Side-chain swaps in an antibody Fv against a Clostridium Mrr domain protein

The target was a type IV restriction endonuclease Mrr domain-containing protein from Clostridium, or possibly one domain of it.

Target sequence: MNNLFHKSCFIGQKTEFYKMKLKKVSINEISDNITKSCWNYNIQYEMILKDSHTLLIDLIGKEKEILLKYHKKDIITKNDYEGFINYLENYEIERGIYITTGFFEKHIYDNLHKKVKKIDVKKFIKNQPNIDKLSFLQYLP

Starting Fv, heavy chain (HC) and light chain (LC) variable domains: VH: QVQLVQSGAEVKKPGASVKVSCKAFGYTFTVYFMHWVRQAPGQGLEWVGWISPYTGKTRYAQKFQGRVTMTRDTSISTAYMELSRLRSDDTAVYYCARQGPDTSFAFGSWGQGTMVTVSS VL: DIQMTQSPSSVSASVGDRVTIACQASQYVNNEVNWYQQRPGKAPQLLIYAASRLQSGVPSRFSGSGSGTDFTLTINSLQPEDFATYYCQQIYLHPTTFGGGTKLEIK

Predicted structure:
Amino acid sequence: MNNLFHKSCFIGQKTEFYKMKLKKVSINEISDNITKSCWNYNIQYEMILKDSHTLLIDLIGKEKEILLKYHKKDIITKNDYEGFINYLENYEIERGIYITTGFFEKHIYDNLHKKVKKIDVKKFIKNQPNIDKLSFLQYLP
Amino acid sequence: QVQLVQSGAEVKKPGASVKVSCKAFGYTFTVYFMHWVRQAPGQGLEWVGWISPYTGKTRYAQKFQGRVTMTRDTSISTAYMELSRLRSDDTAVYYCARQGPDTSFAFGSWGQGTMVTVSS
Amino acid sequence: DIQMTQSPSSVSASVGDRVTIACQASQYVNNEVNWYQQRPGKAPQLLIYAASRLQSGVPSRFSGSGSGTDFTLTINSLQPEDFATYYCQQIYLHPTTFGGGTKLEIK
């Protein structure tokens, strides 16, 4: 019982530790990382929105276009998600990637009219070979 | 090597439309975005919008939304910008410019410009 | 929108002088600032990209520096052909915007 409790506690602490590390990474650092990758891989882009908690970037590849959102927030609500869908509609973009440093609210279901990948903090960290050097290469079109 | 050649000067009355062309040479036309930038006499540079020659997708500056249409014909490597409901403050030189990764997405090549004069 | 503020708006200088032109962004733009030269009656030409990288064919007397919000273009040993208007541009955030220009006049 103590061993199982300690293991569950350590798993939760690892997630909280990674969440805390990601909170220290500024939106400017995320933006610079993504745009540098775009330069290196010849991906056209247009940064649509950027503030202290959010960036929204249109990644314009040769054959596909991806609207990417990086959102520093603990819980992504249905309203947040619908806002992202509205951007996809207004900009006529079919594919989206919504990344958060937190988690998506329960019962946010995929809209099959728009192809959106939801990436919560656990999935984002799992996809990082080095948490101290973030990579966005897998999200480029 | 890269060269952008634009159509000739235009004189228009208020309320008319103008369509400027930009023919590309020396690179694969469909790979890079084409931008349009205008400059009123004695004034600075003002971004109008871009077109992807590959897909035909466009994005316009908000000021021009609803009055500008950008198109292209990939068979002749030519981009077009049409501005409608012209008014006197649309008098400007209109440039096409290529955005490319070889200069970290700067506007590395420019057309010679097309003067559009709108007068009564 | 990001405002790009150039200073001075004009400058008079002699051949051989060193001239520095400033450009300030209203918010962070990393190093995504370009510089263009426009000679009278001609299209703009790219001089500097990514704040400090020289475009092919541009003389080494031109240099650029800066990151974040404050950028400069420097012309060492001014030549008669450098008589032109100079524009900065940010490409960091939509929509891309240009500075108001700096007209360089030869005394």

The site on the target spanned a helix bearing Asp32, Thr35 and Trp39, a loop from Asn42 to Gln44, and a strand from Tyr45 to Lys50, along with nearby Asp58, Ile60, Glu65 and Tyr91. Antibody residues are labelled HC or LC and numbered sequentially along each chain; unlabelled residues are the target's. All structures and binding outcomes here were computed, not measured. Each mutant was compared with the parent sequence, meaning the best design at that point.

1. Swapping LC tyrosine 28 to asparagine sharply reduced predicted binding relative to the parent sequence. In CDR-L1, the tyrosine had rested against Asn28 and Asp32 of the target helix and hydrogen-bonded to Asp32. The mutant could not be placed reliably on the target. Asparagine can also donate a hydrogen bond, so the missing features were probably the ring's reach and surface.

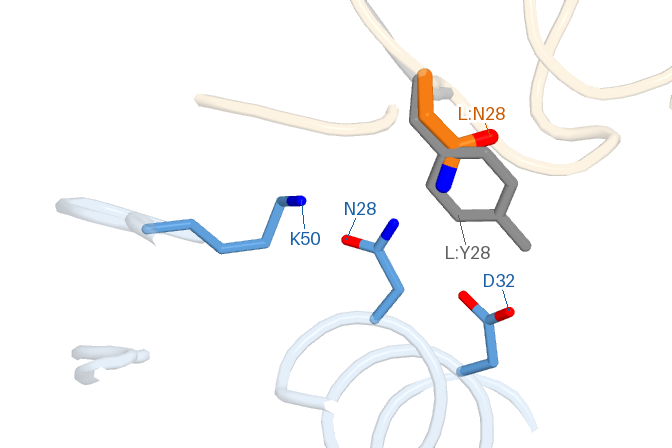
LC tyrosine 28 (gray) to asparagine (orange), overlaid on the parent pose, with target Asn28, Asp32 and Lys50 in blue. The close-ups each come from a single predicted structure, whose polar contacts are dashed; a bond that most other predictions lack is treated as absent in the text.

2. HC phenylalanine 105 to isoleucine was a loss for predicted binding. This CDR-H3 ring had lain against Trp39, Asn42, Ile43 and Gln44, where the target helix runs into the loop. The mutant's binding geometry was uncertain. Isoleucine is hydrophobic too, which suggested that the spot favored a broad, flat ring over a shorter, branched side chain.

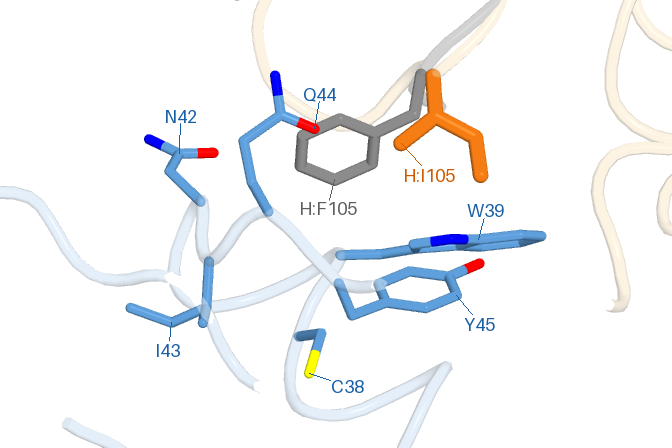
HC phenylalanine 105 to isoleucine, overlaid on the parent pose, with target Trp39, Asn42, Ile43 and Gln44.

3. The computed affinity conferred by HC phenylalanine 105 to aspartate trailed that of the parent sequence by a wide margin. No dependable model of the complex emerged. Aspartate both removed the ring and brought a charge to a position beside Trp39 and Ile43. The cost of stripping water from that charge may explain why it fared worse than isoleucine.

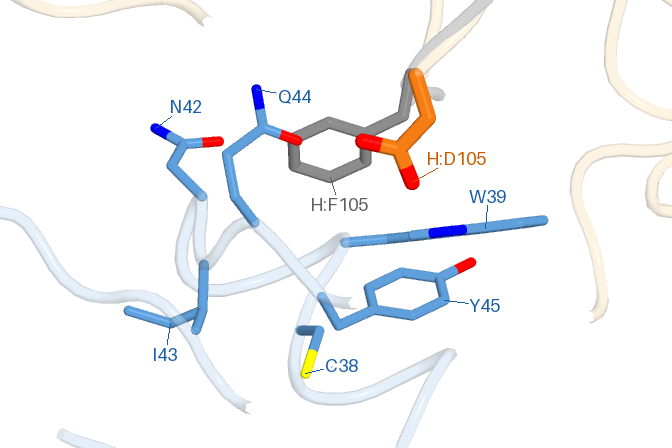
HC phenylalanine 105 to aspartate, overlaid on the parent pose, with target Trp39, Asn42, Ile43 and Gln44.

4. Changing LC histidine 94 to tyrosine greatly weakened modelled binding. The CDR-L3 histidine had touched and hydrogen-bonded to Glu46, while its backbone paired with that of Met47 in the target strand. The new contacts could not be assigned with confidence. The longer tyrosine plausibly could not fit beside Glu46 while preserving that backbone pairing.

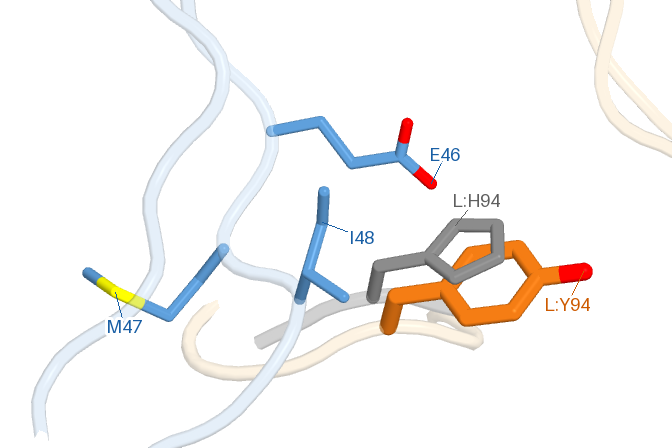
LC histidine 94 to tyrosine, with target Glu46, Met47 and Ile48.

5. LC asparagine 30 to serine was a gain for predicted binding. The CDR-L1 asparagine had pressed against Asp32 and hydrogen-bonded to it; serine kept the bond without the packing. A compact hydroxyl may have met the carboxylate with less crowding, although the contacts alone did not establish this. The mutant became the parent sequence.

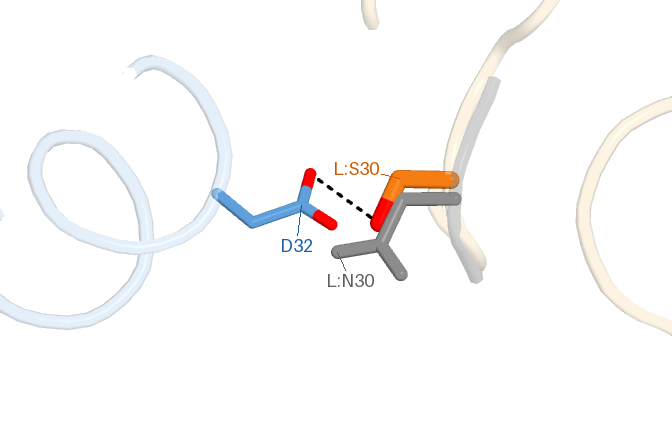
LC asparagine 30 to serine, with target Asp32.

6. With HC threonine 55 to glutamate and LC alanine 50 to phenylalanine together, expected affinity fell far below that of the parent sequence. HC position 55, in CDR-H2, only grazed Lys62 before and after, and LC position 50, in CDR-L2, stayed against Trp39. Elsewhere, packing was lost between HC Arg59 and Glu46, HC Pro101 and Asn42, and HC Ser104 and Trp39. HC Lys57 gained a hydrogen bond to the Glu92 backbone, and HC Phe105 reached Glu46. A bulky ring at Trp39 may have displaced CDR-H3, but neither swap was tested alone.

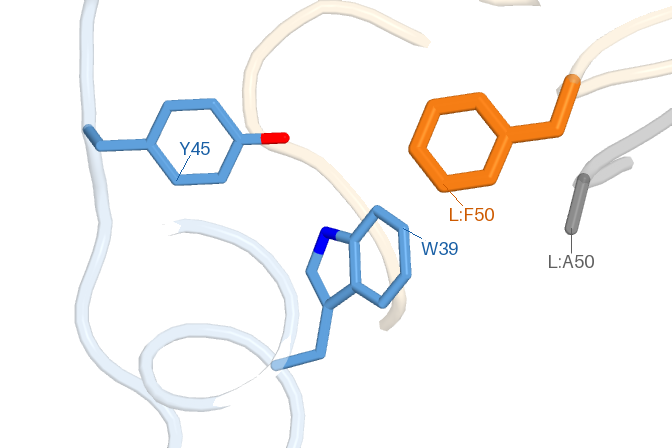
LC alanine 50 to phenylalanine, with target Trp39 and Tyr45.

7. The effect of LC leucine 93 to threonine was to reduce predicted binding severely. The CDR-L3 leucine had made nonpolar contact with Met47 and Leu49 on the target strand. The mutant gave no trustworthy pose, but the shorter, more polar threonine probably covered this hydrophobic patch poorly.

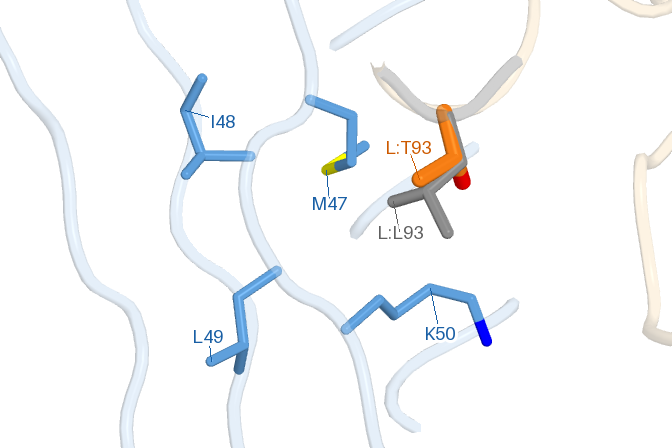
LC leucine 93 to threonine, overlaid on the parent pose, with target Met47, Ile48, Leu49 and Lys50.

8. HC glutamine 99 to lysine was a large loss for computed binding. This CDR-H3 glutamine had hydrogen-bonded to Gln44 in the target loop, and the lysine's placement remained unresolved. An amide can both donate and accept hydrogen bonds, whereas lysine only donates and carries a charge, which likely made it a poor match for this neutral partner.

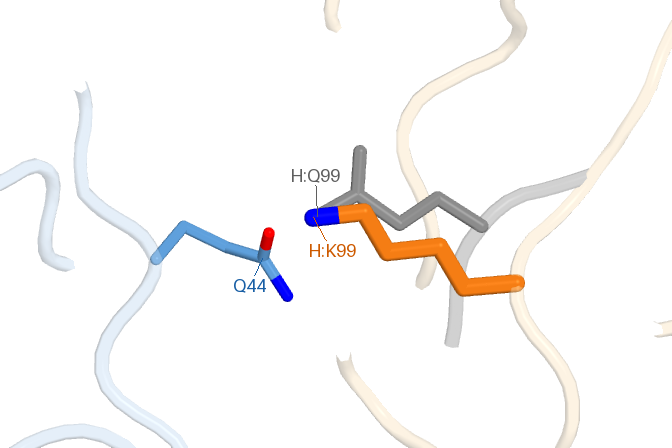
HC glutamine 99 to lysine, overlaid on the parent pose, with target Gln44.

9. The predicted affinity conferred by HC serine 52 to aspartate and HC glycine 100 to aspartate far exceeded that of the parent sequence. Neither position, in CDR-H2 and CDR-H3 respectively, contacted the target consistently before or after. New packing appeared between LC Asn31 and Trp39 and between LC Tyr92 and Ser31, but did not readily explain so large a change. Effects on loop shape or longer-range electrostatics were possible, and neither swap could be credited separately. Both were carried forward alongside LC Ser30.

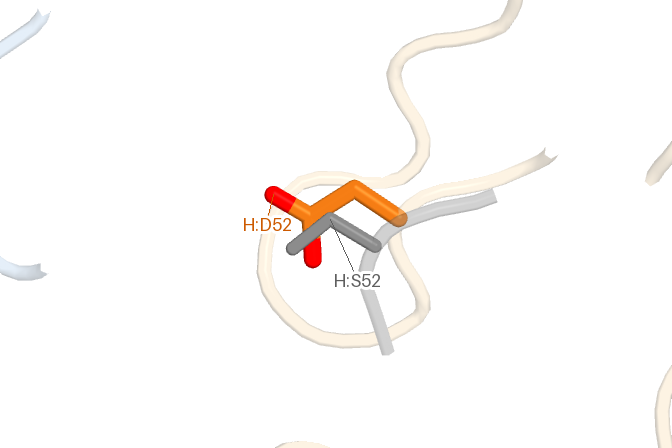
HC serine 52 to aspartate, with no target residue near enough to be drawn.

10. Swapping HC arginine 59 to tyrosine cut modelled binding steeply. From CDR-H2, the arginine had formed salt bridges with Glu46 and Asp58 while lying against Glu46 and Tyr91. The mutant could not be positioned with confidence. Tyrosine offers packing surface and a hydroxyl but no positive charge, so it probably left the acidic pair poorly compensated.

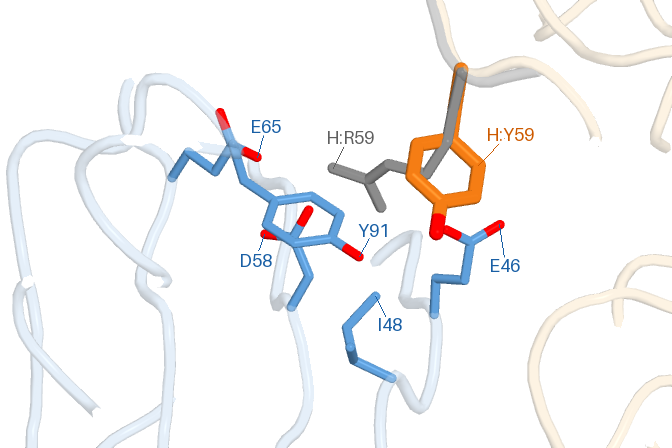
HC arginine 59 to tyrosine, overlaid on the parent pose, with target Glu46, Asp58 and Tyr91.

11. HC phenylalanine 33 to serine was a heavy loss for predicted binding. The CDR-H1 ring had covered Gln44 and Ile60, and no reliable contacts could be read for its replacement. A small, polar serine presumably left a gap beside the hydrophobic Ile60.

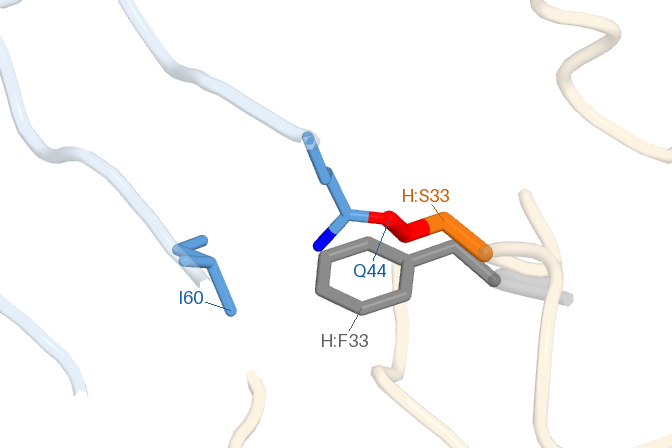
HC phenylalanine 33 to serine, with target Gln44 and Ile60.

12. With HC arginine 59 to tryptophan, computed affinity lagged far behind that of the parent sequence. The bound arrangement was again uncertain. An indole could in principle lie against Tyr91, but could not replace the salt bridges to Glu46 and Asp58. Together with the tyrosine mutant, this pointed to a need for charge and flexible reach that aromatic bulk did not meet.

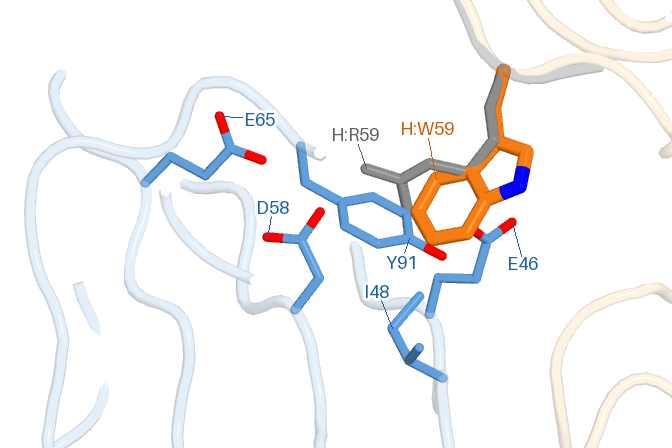
HC arginine 59 to tryptophan, overlaid on the parent pose, with target Glu46, Asp58 and Tyr91.

13. Changing LC glutamate 32 to glutamine improved predicted binding. Both versions of this CDR-L1 residue hydrogen-bonded to Thr35 and Tyr45 and sat against Trp39. Elsewhere, HC Tyr54 gained a hydrogen bond to Glu63, and HC Arg59 lost its packing with Glu46 while keeping the salt bridge. The neutral amide likely made the same bonds without the cost of burying a negative charge at an already acidic site. This mutant became the parent sequence.

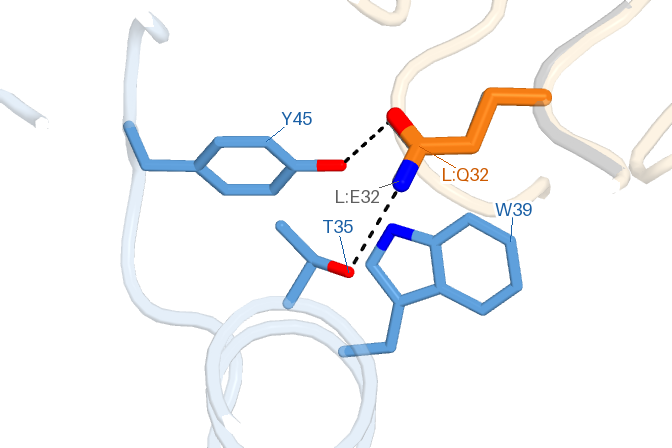
LC glutamate 32 to glutamine, with target Thr35, Trp39 and Tyr45.

14. HC phenylalanine 33 to leucine, combined with HC tyrosine 54 to serine, was predicted to be roughly binding-neutral. HC position 33 traded its packing against Gln44 and Ile60 for a hydrogen bond from its backbone to Gln44, and HC position 54, in CDR-H2, lost its bond to Glu63. Meanwhile, the HC Val31 backbone bonded to Gln44 and HC Trp50 settled against Glu46. These gains may have offset the losses, and leucine may have retained nonpolar bulk that serine at HC position 33 had lacked. The parent sequence was kept.

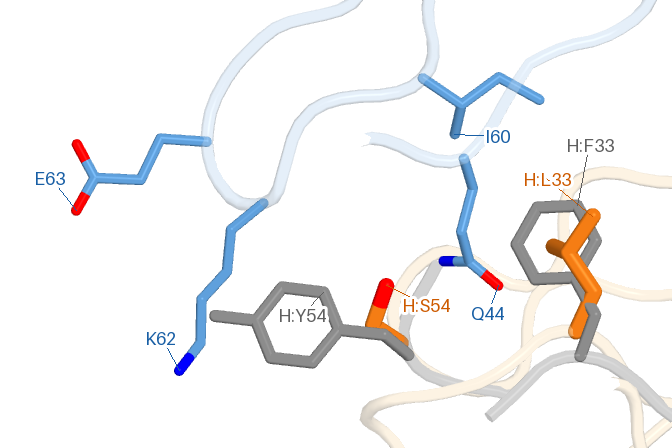
HC phenylalanine 33 to leucine and HC tyrosine 54 to serine, with target Gln44, Ile60, Lys62 and Glu63.

The best design of the series was mutant 13, carrying HC Asp52, HC Asp100, LC Ser30 and LC Gln32. It ranked far above the starting Fv in predicted binding, and its interface was modelled with confidence.

Final sequence: VH: QVQLVQSGAEVKKPGASVKVSCKAFGYTFTVYFMHWVRQAPGQGLEWVGWIDPYTGKTRYAQKFQGRVTMTRDTSISTAYMELSRLRSDDTAVYYCARQDPDTSFAFGSWGQGTMVTVSS VL: DIQMTQSPSSVSASVGDRVTIACQASQYVSNQVNWYQQRPGKAPQLLIYAASRLQSGVPSRFSGSGSGTDFTLTINSLQPEDFATYYCQQIYLHPTTFGGGTKLEIK

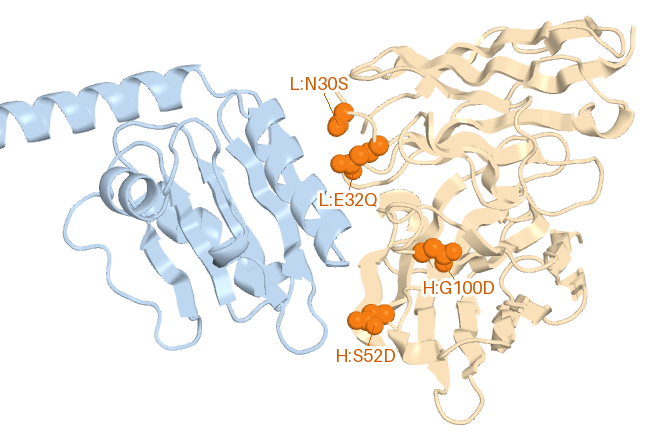
The whole final complex, with the target in pale blue, the Fv in pale orange and the side chains that differ from the start as orange spheres.

Along the target helix, the predictions favored an aromatic hydrogen-bond donor at LC Tyr28, a small hydroxyl at LC Ser30 and a neutral amide at LC Gln32. At Trp39 and the adjoining loop, they favored the flat ring of HC Phe105 and the amide of HC Gln99. Along the strand, they favored hydrophobic LC Leu93 against Met47 and Leu49, LC His94 beside Glu46, and positively charged HC Arg59 bridging Glu46 and Asp58. HC position 33 appeared to need a sizeable nonpolar side chain, with leucine tolerated in the one combination tested. HC Asp52 and HC Asp100 were favored as a pair, despite making no steady contact.

The predictions argued against shorter polar residues at LC 28, LC 93 and HC 33, a branched or acidic residue at HC 105, lysine at HC 99, tyrosine at LC 94, aromatics at HC 59, and HC Glu55 combined with LC Phe50. Overall, they favored keeping the nonpolar patches covered, meeting the Glu46 and Asp58 pair with positive charge, and offering neutral hydrogen-bond partners to Thr35, Gln44 and Tyr45.